A proline, set in a loop between an aspartate and a lysine, is the landmark of this site on a PepSY domain-containing protein from Enterococcaceae. Nearby strands add valines and a leucine. The binder is an antibody Fv, and each chain is numbered sequentially. All structures and outcomes here are computed predictions rather than measurements, and only experiments could confirm them.

Target: MNEPLAKEDISFDLNGNIPKLYIKGQEAGVVSMTNHYVTSHIWGEGTNAITFVYLTNDDPKQKVLSIDRITGEVMNQ

Starting antibody: VH: EVQLVESGGGLVQPGGSLRLSCAASGFTDDNDQMHWVRQAPGKGLEWVAGIFTDVDYTYYADSVKGRFTISADTSKNTAYLQMNSLRAEDTAVYYCARPDYGTGISWAYWGQGTLVTVSS VL: DIQMTQSPSSLSASVGDRVTITCRASQDISGWLAWYQQKPGKAPKLLISWADRLQSGVPSRFSGSGSGTDFTLTISSLQPEDFATYYCQQQLGFPYTFGQGTKVEIK

Backbone model:
């Protein structure tokens, strides 16, 4: 349904009190953000993924974006 | 022909409970957002709660957190606001509102409002 | 929370006047701002979304401008039916806060 996003289309800033997300340079309305972190261990590689549920300025339907922060892989819905 | 209709308002004593309903009809879009906004007599608008039903996320103003619960029954096209531990400052007209998927992200559709009076 | 401050709180103007209402956000909200009109005993009516997008069916004498923290609603030629209270609302993040309102009265 959604068009793919490239890595260069996405930036985010987690340094402030609330998460900021930019999609193609436009600040999105963040509905939720989760960060799933599992450290590496002898039975497998770890996980570090961040998922945003967000709104863009042209569509009231929420969208989901996941970023694998280890590999840089981007999935959007 | 599209319509939002609130119901369930009335007079209740402090500490009491009330459940508001917002019935949607005539909409053909894939909306999953509904919001409650209240207005105390002679005062401005205050957003109270919101729900995103497809992702099942709910959000509350600090003034109602822990006392109010927003929910929805998508099969009935109806959202609810369960209000517990009511206080005098909760006295207001309560509106439901939602966006229009055809024209923008802001809330184009509002119901007529239902009055909640909390008084001893 | 993002506070929204409107000014003035009220104003009096004549039919035909240009009316300007401002709204200031306590932090950068990009263009995530709506304007509503409310008449006594009625629900709010959406006028403008995304700071400057006129809602369908709203007269072209209404316009919005601004981005970031400072926003303006303008009525280019006030009409008798424009007596109302006007609210801005930020929609960038929860809680979705409204301004305190601006009441427009005819002289």
């Amino acid at each position: 349904m959604n068009e793919p996003l490239a890595k260069e289309d996405i930036s985010f800033d987690l340094n402030g009190n609330i998460p900021k997300l930019y999609i193609k340079g436009q600040e999105a309305g963040v509905v939720s953000m989760t960060n799933h972190y599992v450290t590496s261990h002898i039975w497998g590689e770890g996980t570090n993924a961040i998922t945003f549920v967000y709104l863009t300025n042209d569509d009231p339907k929420q969208k989901v974006l996941s970023i694998d922060r280890i590999t840089g892989e981007v999935m959007n819905q | 022909e599209v319509q939002l209709v609130e119901s369930g308002g009335g007079l209740v004593q402090p500490g009491g409970s009330l459940r508001l309903s917002c019935a949607a009809s005539g909409f053909t879009d894939d909306n999953d957002q509904m919001h409650w906004v209240r207005q105390a007599p002679g005062k401005g608008l205050e957003w109270v709660a919101g729900i995103f039903t497809d992702v099942d996320y709910t959000y509350y103003a600090d003034s109602v957190k822990g006392r109010f619960t927003i929910s929805a029954d998508t099969s009935k096209n109806t959202a609810y606001l369960q209000m517990n531990s009511l206080r005098a400052e909760d006295t207001a007209v309560y509106y439901c509102a939602r966006p229009d998927y055809g024209t923008g992200i802001s809330w184009a559709y509002w119901g007529q409002g239902t009055l909640v009076t909390v008084s001893s | 929370d993002i506070q929204m401050t409107q000014s003035p709180s009220s104003l009096s103007a004549s039919v035909g006047d240009r009316v300007t209402i401002t709204c200031r956000a306590s932090q950068d909200i990009s263009g995530w701002l709506a304007w509503y009109q409310q008449k006594p005993g009625k629900a709010p009516k959406l006028l403008i979304s995304w700071a400057d997008r006129l809602q369908s069916g709203v007269p072209s004498r209404f316009s919005g401008s601004g981005s970031g923290t400072d926003f303006t609603l303008t009525i280019s030629s006030l009409q008798p039916e424009d007596f109302a209270t006007y609210y801005c609302q930020q929609q960038l993040g929860f809680p979705y806060t409204f301004g305190q309102g601006t009441k427009v009265e005819i002289k």

Each mutant is compared with the parent, the best design up to that point.

## Heavy-chain I105W

Heavy-chain Ile105, in CDR-H3, rests against target Asn57. The I105W mutant ranks far worse and cannot be placed reliably on the target. The large indole may not fit beside this loop.

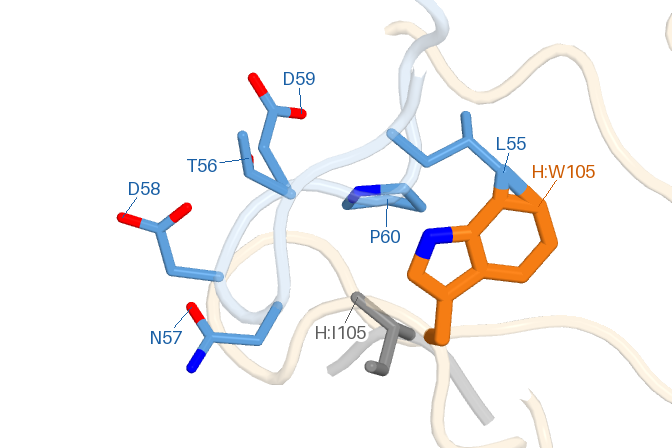
Heavy-chain I105W near target Leu55 to Pro60, with the old side chain gray, the new one orange and target residues blue. Only one of the repeated predictions is pictured each time, with dashes for its possible hydrogen bonds; the text counts only contacts that most of the models share.

## Heavy-chain D30R with light-chain W32Y

Heavy-chain Asp30 forms a salt bridge with target Lys61. Light-chain Trp32 hydrogen-bonds to the backbone of target Glu27 and covers Ala28, Gly29, Leu55, Thr56 and Asn57. Together, D30R and W32Y are predicted to be very harmful, leaving the binding mode uncertain. Charge repulsion or the smaller ring could be responsible.

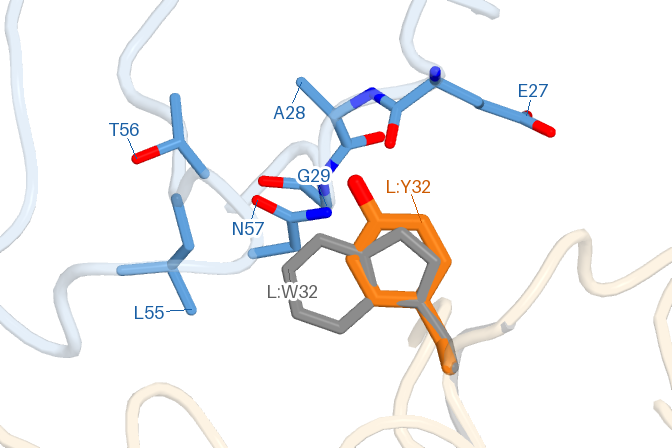
Light-chain W32Y, laid onto the parent's pose, beside target Glu27 to Gly29 and Leu55 to Asn57.

## Heavy-chain Y101I

Heavy-chain Tyr101 lies against target Pro60. Y101I ranks better and is carried forward. Isoleucine only grazes the proline, and the salt bridge to target Lys61 passes from heavy-chain Asp30 to Asp32. A smaller side chain may let the loops settle differently.

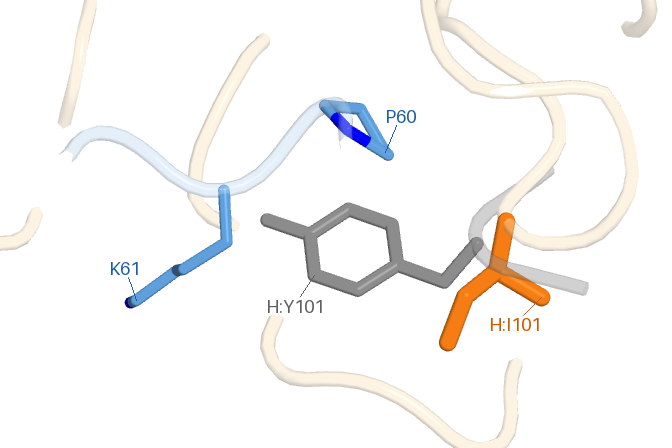
Heavy-chain Y101I beside target Pro60 and Lys61.

## Heavy-chain F52L

Heavy-chain Phe52, in CDR-H2, contacts target Val31, Leu55 and Gln62. With F52L the design ranks far worse, and no dependable pose emerges. Leucine is hydrophobic too, but probably cannot span this patch as a flat ring does.

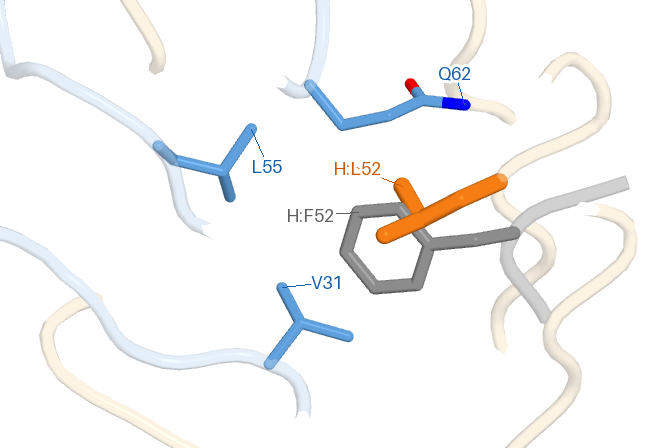
Heavy-chain F52L with target Val31, Leu55 and Gln62.

## Heavy-chain Q33N

Heavy-chain Gln33 donates a hydrogen bond to the backbone of target Pro60. Q33N is predicted to be very harmful, and the complex is poorly defined. Asparagine keeps the amide but is one methylene shorter, perhaps too short to reach the carbonyl.

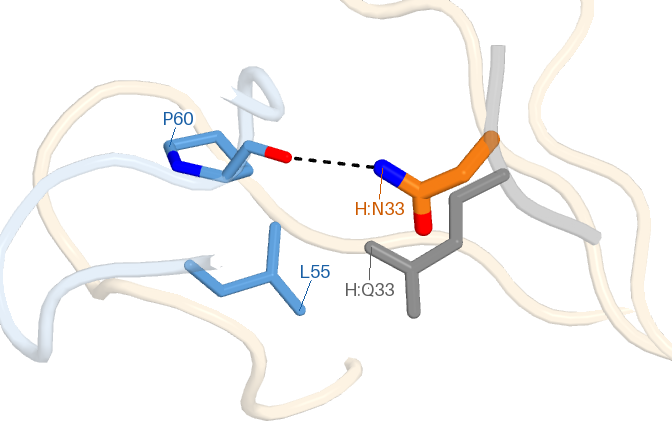
Heavy-chain Q33N near target Leu55 and Pro60.

## Heavy-chain I105L

I105L replaces heavy-chain Ile105, the neighbor of target Asn57, with its isomer. The mutant ranks far worse. Leucine meets target Leu55 instead, and light-chain Ser30 loses a hydrogen bond to target Glu27. Taken with the tryptophan result, this suggests that isoleucine's particular shape matters more than hydrophobicity alone.

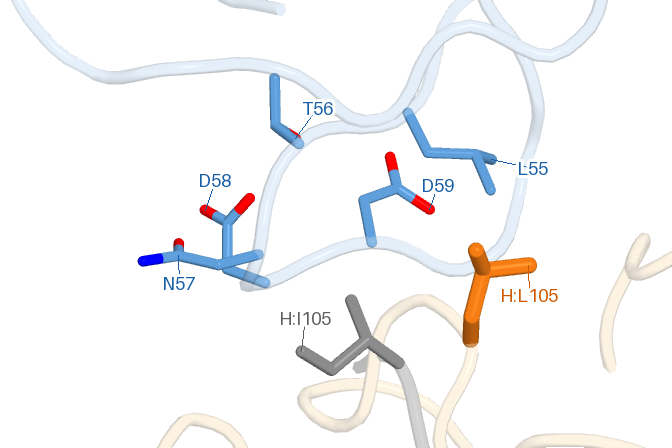
Heavy-chain I105L alongside target Leu55 to Asp59.

## Heavy-chain P99T

Heavy-chain Pro99 sits against target Pro60. P99T ranks far below the parent, with no trustworthy placement. Threonine gives up the ring contact and may also loosen the base of CDR-H3.

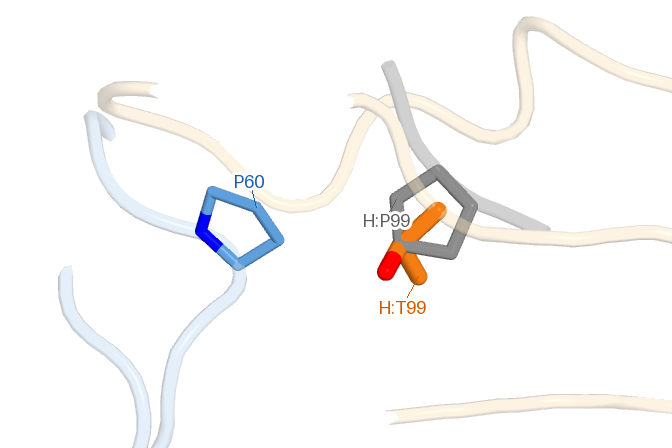
Heavy-chain P99T, laid onto the parent's pose, next to target Pro60.

## Heavy-chain Q33S with Y57L

Heavy-chain Gln33 bonds to the target's Pro60 backbone, while heavy-chain Tyr57 lies over target Ser32 and Val53. Combining Q33S and Y57L is predicted to do great harm. In the heavy chain, Ser33 makes no lasting target contact, Leu57 keeps only target Val53, and Val55 now touches that valine too. Lost reach at position 33 would agree with Q33N, but the mutations' effects cannot be separated.

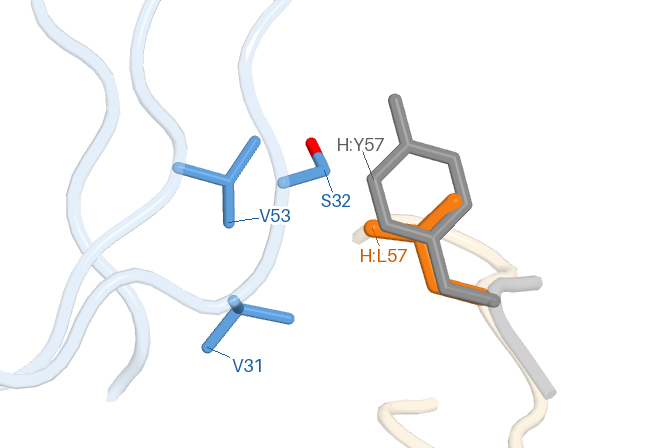
Heavy-chain Y57L with target Val31, Ser32 and Val53.

## Heavy-chain Y57Q

Y57Q alone removes the heavy-chain ring that covers target Ser32 and Val53. This mutant ranks worse. Glutamine hydrogen-bonds to Ser32, and heavy-chain Val55 picks up Val53. An exposed hydrogen bond, competing with water, seems a poor exchange for aromatic packing.

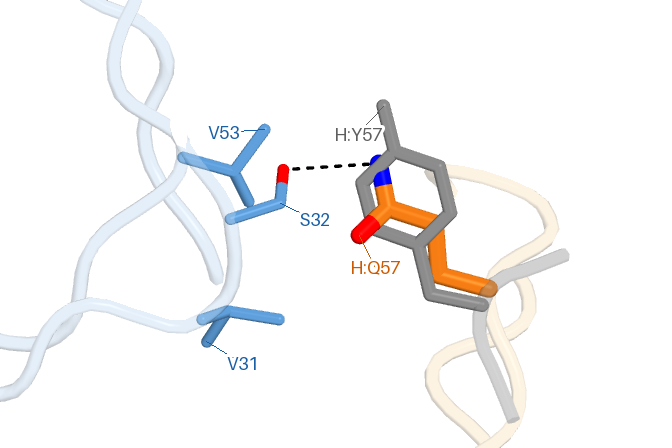
Heavy-chain Y57Q facing target Val31, Ser32 and Val53.

## Light-chain W32H

Light-chain Trp32 bonds to the target's Glu27 backbone and spreads from Ala28 and Gly29 across to Leu55, Thr56 and Asn57. W32H ranks far worse, and its docking is unresolved. Histidine can donate a hydrogen bond but, like tyrosine, probably lacks the breadth to bridge both segments.

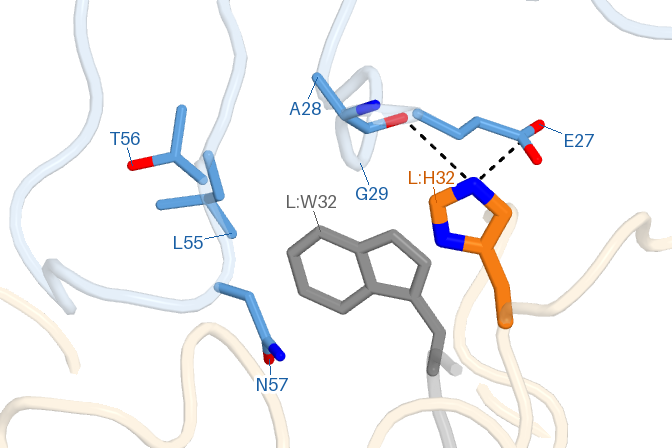
Light-chain W32H beside target Glu27 to Gly29 and Leu55 to Asn57.

## Light-chain F94L

Light-chain Phe94, in CDR-L3, leans on target Val31. F94L is predicted to be helpful and joins Y101I in the parent. Leucine keeps the contact. In the heavy chain, Tyr57 shifts from target Val53 to Val31, Tyr59 loses its packing and backbone hydrogen bond at Val31, and Ile101 gains target Asp59. Less bulk may allow a closer fit, though these mixed changes do not clearly explain the gain.

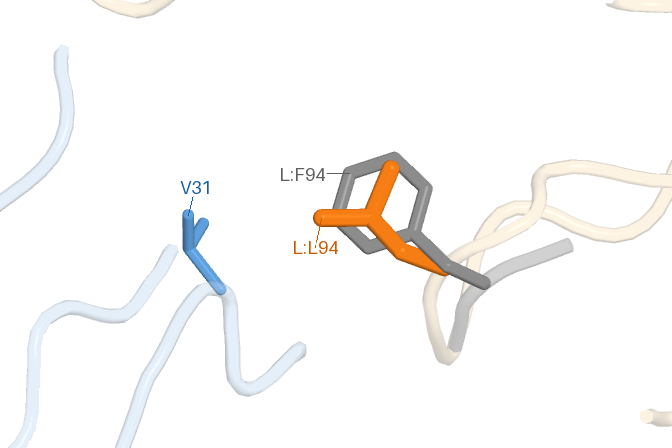
Light-chain F94L against target Val31.

## Light-chain Y96H

Light-chain Tyr96 only brushes target Val31 and Leu55. The Y96H mutant nevertheless ranks far worse and has no well-defined pose. Such faint contacts do not explain this; the tyrosine may support the junction of the two antibody chains.

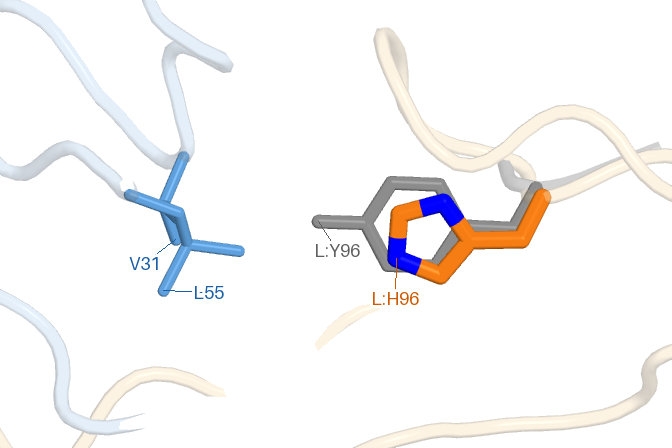
Light-chain Y96H near target Val31 and Leu55.

## Heavy-chain F52L in the current parent

With leucine at light-chain position 94, heavy-chain Phe52 contacts target Val31 and Gln62. F52L is again predicted to be very harmful, and placement is again unreliable. The preference for the ring appears to survive the repacking around Val31.

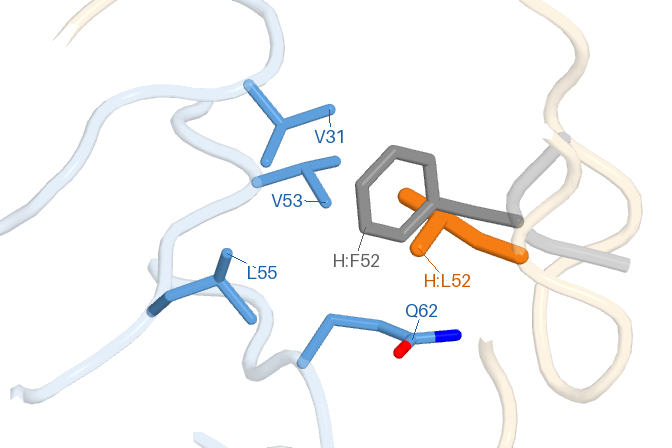
Heavy-chain F52L with target Val31, Val53, Leu55 and Gln62.

## Heavy-chain T103E with light-chain G93S

Heavy-chain Thr103 has no persistent target contact, and light-chain Gly93 just skims target Val30. The mutant carrying T103E and G93S ranks better, and both are retained. Heavy-chain Glu103 stays unengaged, light-chain Ser93 meets target Ile18, and light-chain Gln27 gains a hydrogen bond to target Asn17. Widening the interface is a plausible benefit, but neither mutation is tested alone.

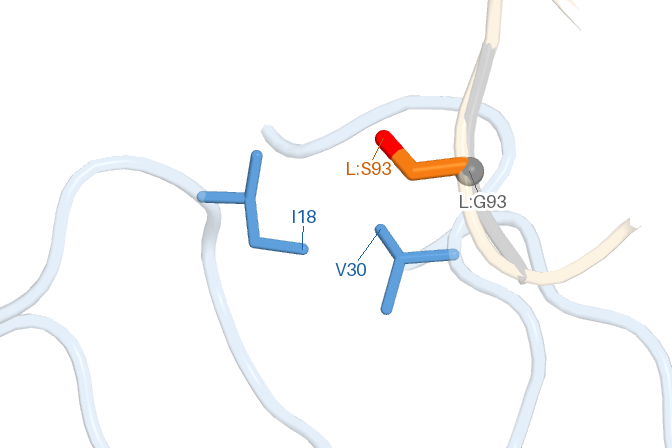
Light-chain G93S near target Ile18 and Val30.

## Heavy-chain D32L with V55P

Heavy-chain Asp32 pairs with target Lys61 and hydrogen-bonds to Gln62, while heavy-chain Val55 touches target Val53 and Gln62. D32L with V55P ranks far worse.

In the heavy chain, Leu32 lies against target Pro60 and Lys61, and the backbones of Pro55 and Thr53 bond to target Gln62. Tyr57 returns from target Val31 to Val53, and Tyr59 regains its bond to the Val31 backbone. Hydrogen bonds from heavy-chain Asp30 to target Lys61 and from light-chain Gln27 to target Asn17 disappear. Losing the charge pair may outweigh the gains, though proline could also strain CDR-H2.

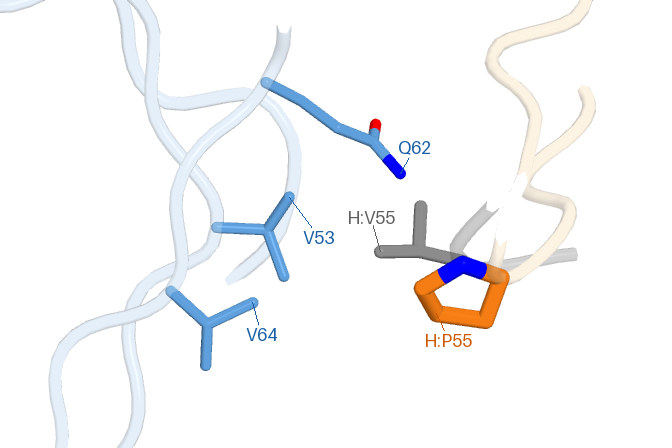
Heavy-chain V55P beside target Val53, Gln62 and Val64.

## What the target asks of a binder

The best design carries heavy-chain Y101I and T103E with light-chain G93S and F94L. It ranks far better than the start, and its interface is predicted with confidence.

Final antibody: VH: EVQLVESGGGLVQPGGSLRLSCAASGFTDDNDQMHWVRQAPGKGLEWVAGIFTDVDYTYYADSVKGRFTISADTSKNTAYLQMNSLRAEDTAVYYCARPDIGEGISWAYWGQGTLVTVSS VL: DIQMTQSPSSLSASVGDRVTITCRASQDISGWLAWYQQKPGKAPKLLISWADRLQSGVPSRFSGSGSGTDFTLTISSLQPEDFATYYCQQQLSLPYTFGQGTKVEIK

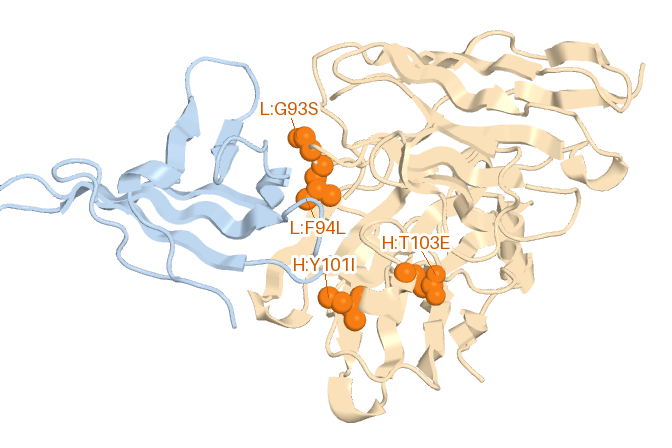
The final complex, with the target pale blue, the antibody pale orange and side chains that differ from the start as orange spheres.

Around the target's Pro60 loop, the predictions favor a precise heavy-chain fit: proline at 99, isoleucine at 101 and 105, and a glutamine at 33 long enough to reach the backbone. Heavy-chain Asp32 and Asp54 complement target Lys61, although their individual worth is untested.

Across the target's strands, the predictions favor aromatic rings at heavy-chain 52 and 57, but leucine over phenylalanine at light-chain 94. They also favor tyrosine at light-chain 96 and the broad indole of light-chain Trp32, which bridges the target's Glu27 and Asn57 segments. Light-chain Ser93 and heavy-chain Glu103 are supported only as a pair.

The changes to avoid are shrinking the favored rings, shortening heavy-chain Gln33, replacing heavy-chain Pro99 or Ile105, and probably removing the acids near target Lys61. Even substitutions that look conservative can carry a large predicted cost at this site.